Nanobody mutations against a Paenibacillus YrhK domain-containing protein

The surface this nanobody covered on its target, a YrhK domain-containing protein from Paenibacillus, was mostly helical, with some adjoining loops and a mix of acidic, polar and hydrophobic side chains. The structures and effects on binding described here were all computed, so they are plausible estimates rather than measurements.

Target sequence: MKVYNKHYIKACESFLYMTTDDIIARQLRSENRLLVNEYLVKIGTLVFMGAFFLTSNLVVPSELSFIRWSLSEIIIYIGLLYFASRSSKRCRAFSDAAEIMLQFDTEEARRTYFDEKLRHQL

Starting nanobody: DVQLVESGGGLVQPGGSLRLSCAASGFTISDATMSWFRQAPGKEREFIGAIAGRYGSTYYADSEKGRFTISRDNSKNTLYLQMNSLRPEDTAVYYCAARIRRGRSNEDYPKYWGQGTLVTVSS

Predicted complex (target, then binder):
């Protein structure tokens, strides 16, 4: 039995009363956000590499200060990766939900699919 | 000129397996959402499942059953439906469908159907 993730189910629910054009517009917004997340990771990686280089080469006065700054930089970078990862998972689920809902020509067909197959997994 | 041609249908005994193929031409299936539908005699067309073109994720109407598996082979531009543990109620005409994004508006996101292939499950 395949259990769909909560983001997919919630996204399908949100589309039940939308027109085809509205679903397409919402999918495009999710895809743009995926692109933004990709750039956030790339830019954040460059910023992290630069900050770590400066910490290593422009040297705080003590080894303890170096450890504190290095850990802070790592924690912030891991936080960025975690945020981008979670945001991207939500956006991918939303885009997939839109693609599936667009397989149905009418709102009634979409509601029937959701009510019969997905609602019990909420 | 988009074309979808289903094949692989036929007569199979209950409990048997069958793999349907949908050969696509005029577009690249990895750029589309490909789906399978079926229509039993006297019933409305029923959604079976889809494979989302952007990320290749699969979604099924019968996800709790686990008998059907959708896959694709991008090198052959072909969509597949593997059907296992077939039952007489699976007897239907099976259709391949594609929804292809050509732009950012609904008018640029047309849907195409194949001709269908008959699957009969009977002893």
């Amino acid at each position: 039995m395949k259990v769909y993730n909560k983001h997919y189910i919630k996204a399908c629910e949100s589309f039940l009363y939308m027109t085809t054009d509205d679903i397409i517009a919402r999918q495009l917004r999710s895809e743009n956000r995926l692109l933004v997340n990709e750039y956030l990771v790339k830019i954040g990686t460059l910023v992290f590499m630069g900050a770590f280089f400066l910490t290593s080469n422009l040297v705080v006065p003590s080894e303890l200060s170096f450890i504190r700054w290095s850990l802070s930089e790592i924690i912030i970078y891991i936080g960025l990766l975690y945020f981008a990862s979670r945001s991207s998972k939500r956006c991918r689920a939303f885009s997939d939900a839109a693609e599936i809902m667009l397989q149905f020509d009418t709102e009634e067909a979409r509601r029937t699919y959701f009510d019969e197959k997905l609602r019990h997994q909420l | 000129d988009v074309q979808l041609v289903e094949s692989g249908g036929g007569l199979v005994q209950p409990g048997g397996s069958l793999r349907l193929s949908c050969a696509a031409s005029g577009f690249t299936i990895s750029d589309a959402t490909m789906s399978w539908f079926r229509q039993a005699p006297g019933k409305e067309r029923e959604f079976i499942g889809a494979i989302a073109g952007r990320y290749g994720s699969t979604y099924y109407a019968d996800s709790e059953k686990g008998r059907f598996t959708i896959s694709r082979d991008n090198s052959k531009n072909t969509l597949y439906l593997q059907m296992n543990s077939l039952r007489p109620e699976d007897t239907a005409v099976y259709y391949c469908a594609a929804r292809i994004r050509r732009g950012r508006s609904n008018e640029d996101y047309p849907k195409y159907w194949g001709q269908g292939t008959l699957v009969t499950v009977s002893s």

Numbering is sequential along each chain, with no antibody scheme applied. Each mutant was made from the running best, initially the starting nanobody, and compared with it.

Mutating serine 35 to threonine in CDR1 was predicted to diminish binding sharply. The serine had hydrogen-bonded to target Gln103, and the mutant could not be placed reliably on the target. Threonine keeps the hydroxyl, so its extra methyl group may have crowded the site.

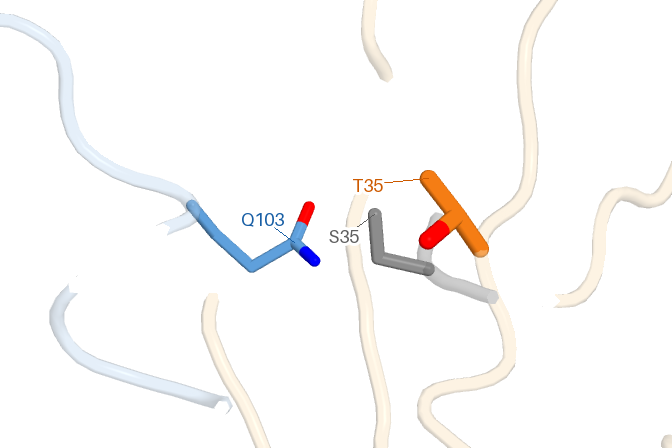
Serine 35 to threonine beside target Gln103, with the old side chain gray, the new one orange and the target residue blue. Each close-up shows one of several predicted models, with close polar atoms joined by dashes; only those that persist from model to model count as bonds in the text.

For arginine 99 to glycine in CDR3, the predicted effect was strongly negative. The arginine had rested against target Leu102, and no convincing complex formed without it. Removing the side chain probably cost that packing and may have loosened the loop.

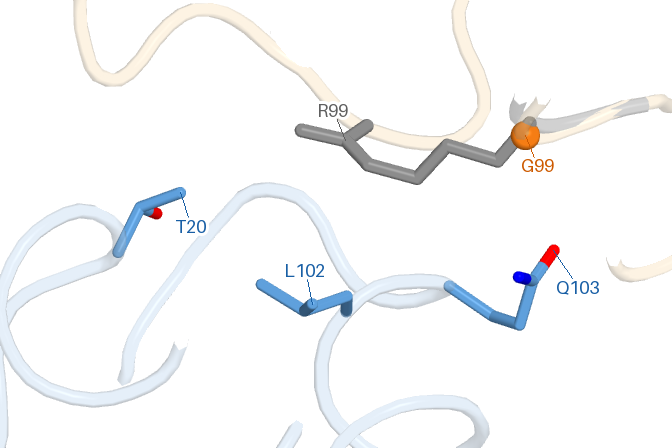
Arginine 99 to glycine, overlaid on the earlier pose, with target Thr20, Leu102 and Gln103.

Serine 35 to asparagine, together with serine 57 to tyrosine in CDR2, was expected to reduce affinity greatly. The first serine had bonded to target Gln103, while the second only grazed target Asp96. The binding mode became uncertain, and either larger side chain could have been responsible.

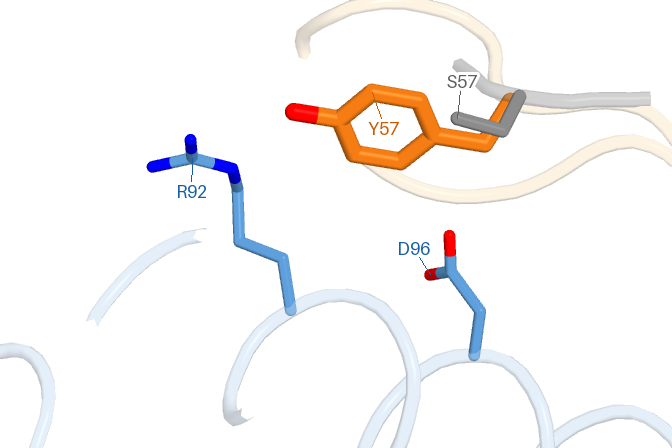
Serine 57 to tyrosine, overlaid on the earlier pose, with target Arg92 and Asp96.

Pairing serine 57 to tyrosine with tyrosine 109 to asparagine in CDR3 was predicted to be highly deleterious. The original ring had covered target Ile24 and Leu102, hydrophobic residues that a small amide would probably suit poorly. The mutant had no dependable orientation, and the two effects could not be separated.

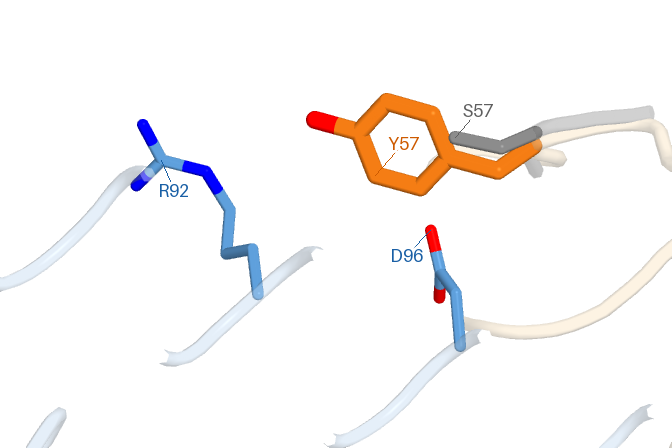
Serine 57 to tyrosine from this pair, superimposed on the earlier pose near target Arg92 and Asp96.

Threonine 33 to leucine in CDR1 was predicted to impair binding severely. The threonine had touched and hydrogen-bonded to target Glu99, whereas the mutant's placement was unresolved. Leucine may have been too bulky and greasy to sit beside that carboxylate.

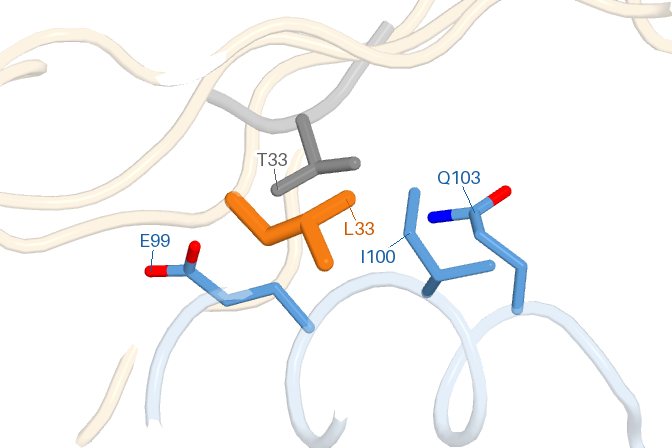
Threonine 33 to leucine, with target Glu99, Ile100 and Gln103.

With serine 35 to histidine, the predicted effect was strongly negative. No reliable complex remained to show what became of the bond to target Gln103. As with threonine, the likely explanation was too little room for anything larger than serine.

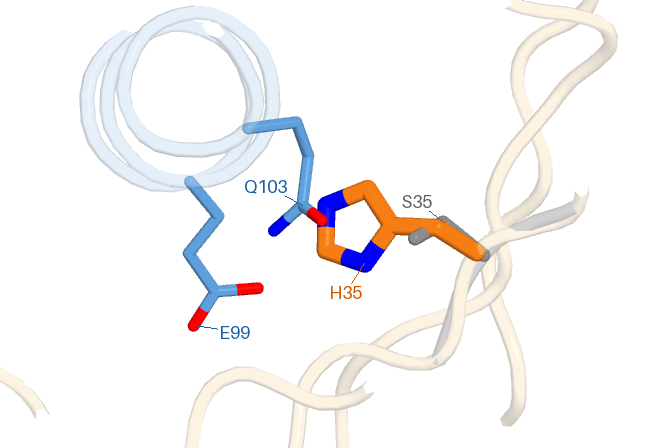
Serine 35 to histidine, overlaid on the earlier pose, with target Glu99 and Gln103.

Tyrosine 109 to phenylalanine was expected to reduce affinity. A ring capable of covering target Ile24 and Leu102 remained, yet the binding mode became doubtful. This suggested a role for the hydroxyl that the contacts did not explain.

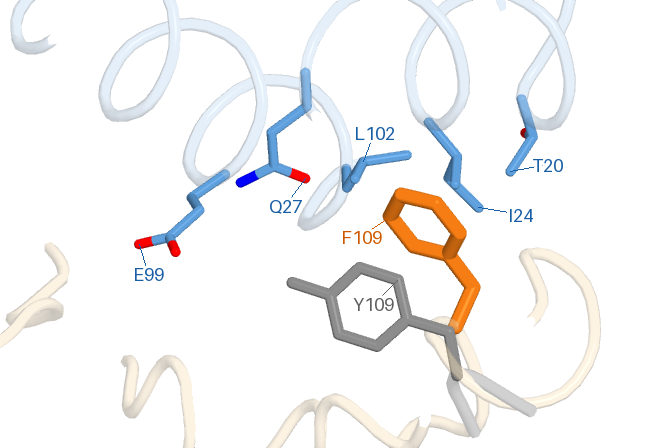
Tyrosine 109 to phenylalanine, overlaid on the earlier pose, with target Ile24, Gln27, Glu99 and Leu102.

Changing arginine 54 to lysine in CDR2 was predicted to diminish binding greatly. The arginine had no consistent partner on the target and lysine kept its charge, so the contacts offered no reason for the mutant's uncertain placement.

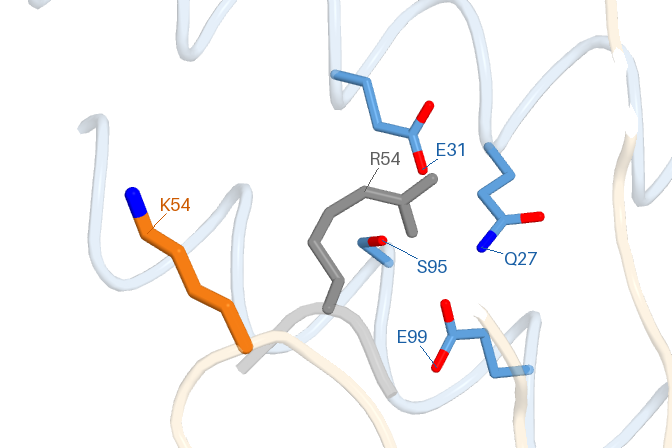
Arginine 54 to lysine, overlaid on the earlier pose, with target Gln27, Glu31, Ser95 and Glu99.

The combination of serine 35 to phenylalanine and asparagine 106 to aspartate in CDR3 was predicted to be very deleterious. The original residues had met target Gln103 and Ile24, respectively, and the mutant gave no trustworthy complex. A ring at position 35 could have caused crowding, although the new negative charge may also have contributed.

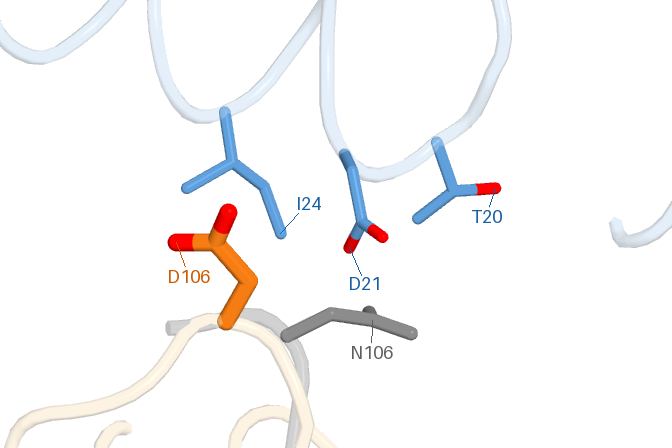
Asparagine 106 to aspartate, overlaid on the earlier pose, with target Thr20, Asp21 and Ile24.

Arginine 99 to tyrosine was predicted to impair binding heavily. Whether the ring could take over the contact with target Leu102 was unclear, since the mutant lacked a settled position. Taken with glycine, this suggested that the site favored arginine's reach or charge over bulk alone.

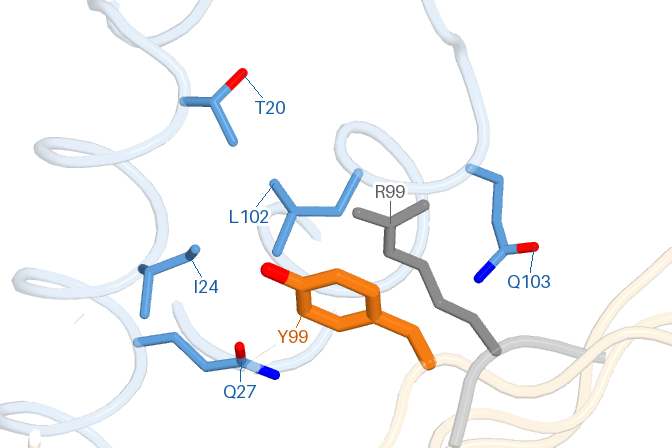
Arginine 99 to tyrosine, with target Ile24, Gln27, Leu102 and Gln103.

The predicted effect of tyrosine 59 to tryptophan in CDR2 was negative. The tyrosine had nestled among target Tyr4, Tyr8, Asp96 and Ile100 and hydrogen-bonded to that aspartate. The mutant could not be positioned with confidence, perhaps because the larger indole could not reproduce both the fit and the bond.

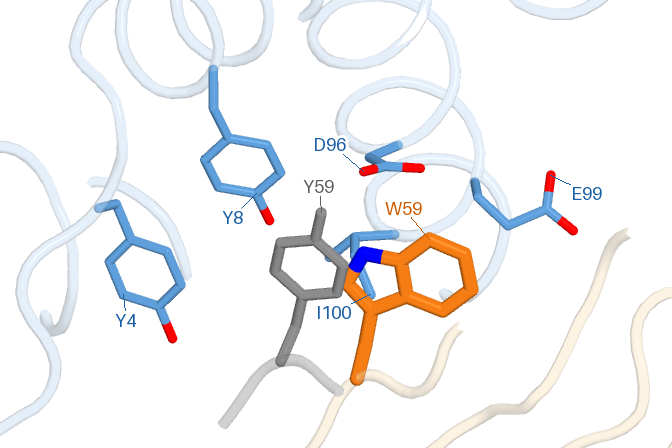
Tyrosine 59 to tryptophan, with target Tyr4, Tyr8, Asp96 and Ile100.

Arginine 104 to tryptophan in CDR3 was predicted to boost binding. Where the arginine had touched only target Leu28, the tryptophan lay across Ile24, Gln27, Leu28 and Glu31. Its broad ring probably buried this partly hydrophobic helix face more fully. Binder Asn106 also traded its contact with target Ile24 for Thr20, and binder Gly53 gained a backbone hydrogen bond to target Glu99. This mutant became the running best.

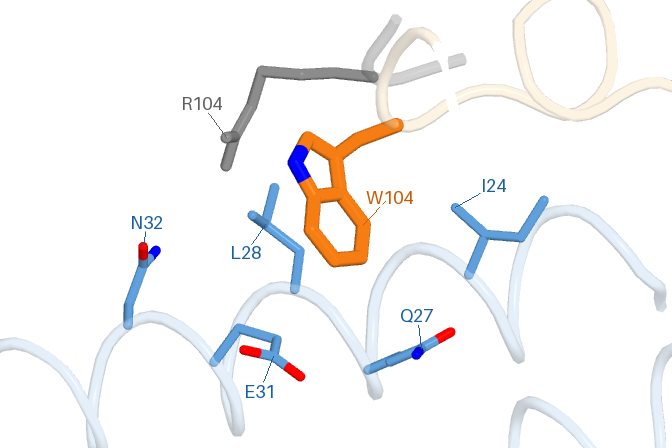
Arginine 104 to tryptophan, with target Ile24, Gln27, Leu28 and Glu31.

On that background, lysine 111 to glutamate in CDR3 was expected to reduce affinity steeply. The lysine had hydrogen-bonded to the backbone of target Gln103, and no clear binding mode survived the swap. Glutamate cannot donate that bond and may also have been repelled by nearby target Asp105.

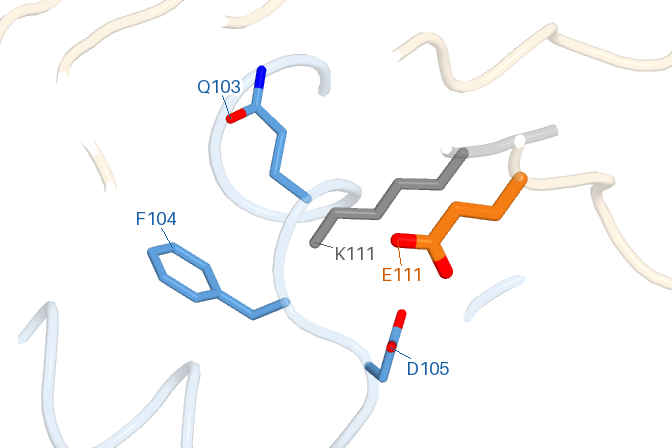
Lysine 111 to glutamate, with target Gln103, Phe104 and Asp105.

Threonine 33 to alanine was predicted to be beneficial. In the running best, the threonine had hydrogen-bonded to target Glu99 and leaned on Gln103. Alanine simply sat against the glutamate, while binder Ser35 gained packing with target Gln103. Set beside the leucine result, this suggested that small size mattered more here than the hydrogen bond. The alanine was carried forward with binder Trp104.

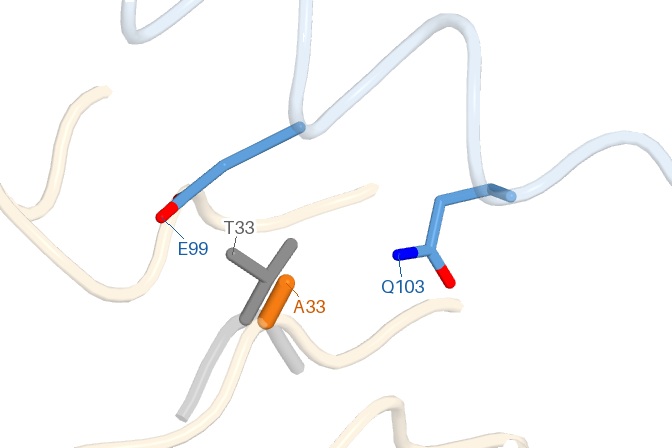
Threonine 33 to alanine, with target Glu99 and Gln103.

Glycine 53 to serine plus tyrosine 55 to serine, both in CDR2, was predicted to improve binding. Binder Ser53 kept the backbone hydrogen bond to target Glu99 and added one from its side chain. Binder Tyr55 had bonded to target Glu31 and touched Glu31, Leu34, Arg92 and Ser95; its replacement bonded to target Asp96 instead. Meanwhile, binder Ser57 lost a hydrogen bond to that aspartate, and binder Asp62 gained contact with target Glu116. Small hydroxyl side chains plausibly suited this acidic patch, though neither mutation could be credited alone. Both were kept.

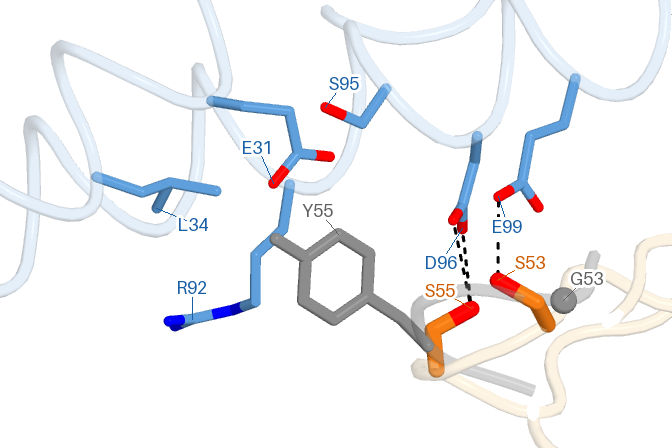
Glycine 53 to serine and tyrosine 55 to serine, with target Glu31, Leu34, Arg92, Ser95, Asp96 and Glu99.

The best design overall combined threonine 33 to alanine, glycine 53 to serine, tyrosine 55 to serine and arginine 104 to tryptophan. Together these were expected to enhance affinity greatly over the start, and the interface was modelled with confidence.

Final nanobody: DVQLVESGGGLVQPGGSLRLSCAASGFTISDAAMSWFRQAPGKEREFIGAIASRSGSTYYADSEKGRFTISRDNSKNTLYLQMNSLRPEDTAVYYCAARIRRGWSNEDYPKYWGQGTLVTVSS

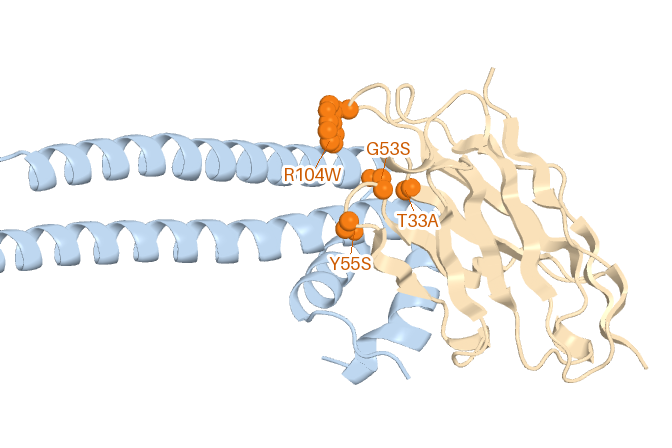
The final complex, with the target pale blue, the binder pale orange and side chains that differ from the start as orange spheres.

For this target, the predictions favored aromatic side chains on the hydrophobic patches: binder Trp104 across target Ile24 and Leu28, binder Tyr109 against target Ile24 and Leu102, and binder Tyr59 among target Tyr4, Tyr8 and Ile100. Facing target Asp96, Glu99 and Gln103, they favored small binder residues, namely Ala33, Ser35 and the pair Ser53 and Ser55. They also favored keeping three basic residues. In the final model, binder Arg54 and Lys111 formed salt bridges with target Glu31 and Asp105, respectively, and binder Arg99 bonded to the backbone of target Leu102. The binder changes they argued against were added bulk at 33 or 35, charge reversal at 111, replacement of the arginines at 54 and 99, and even conservative aromatic swaps at 59 and 109.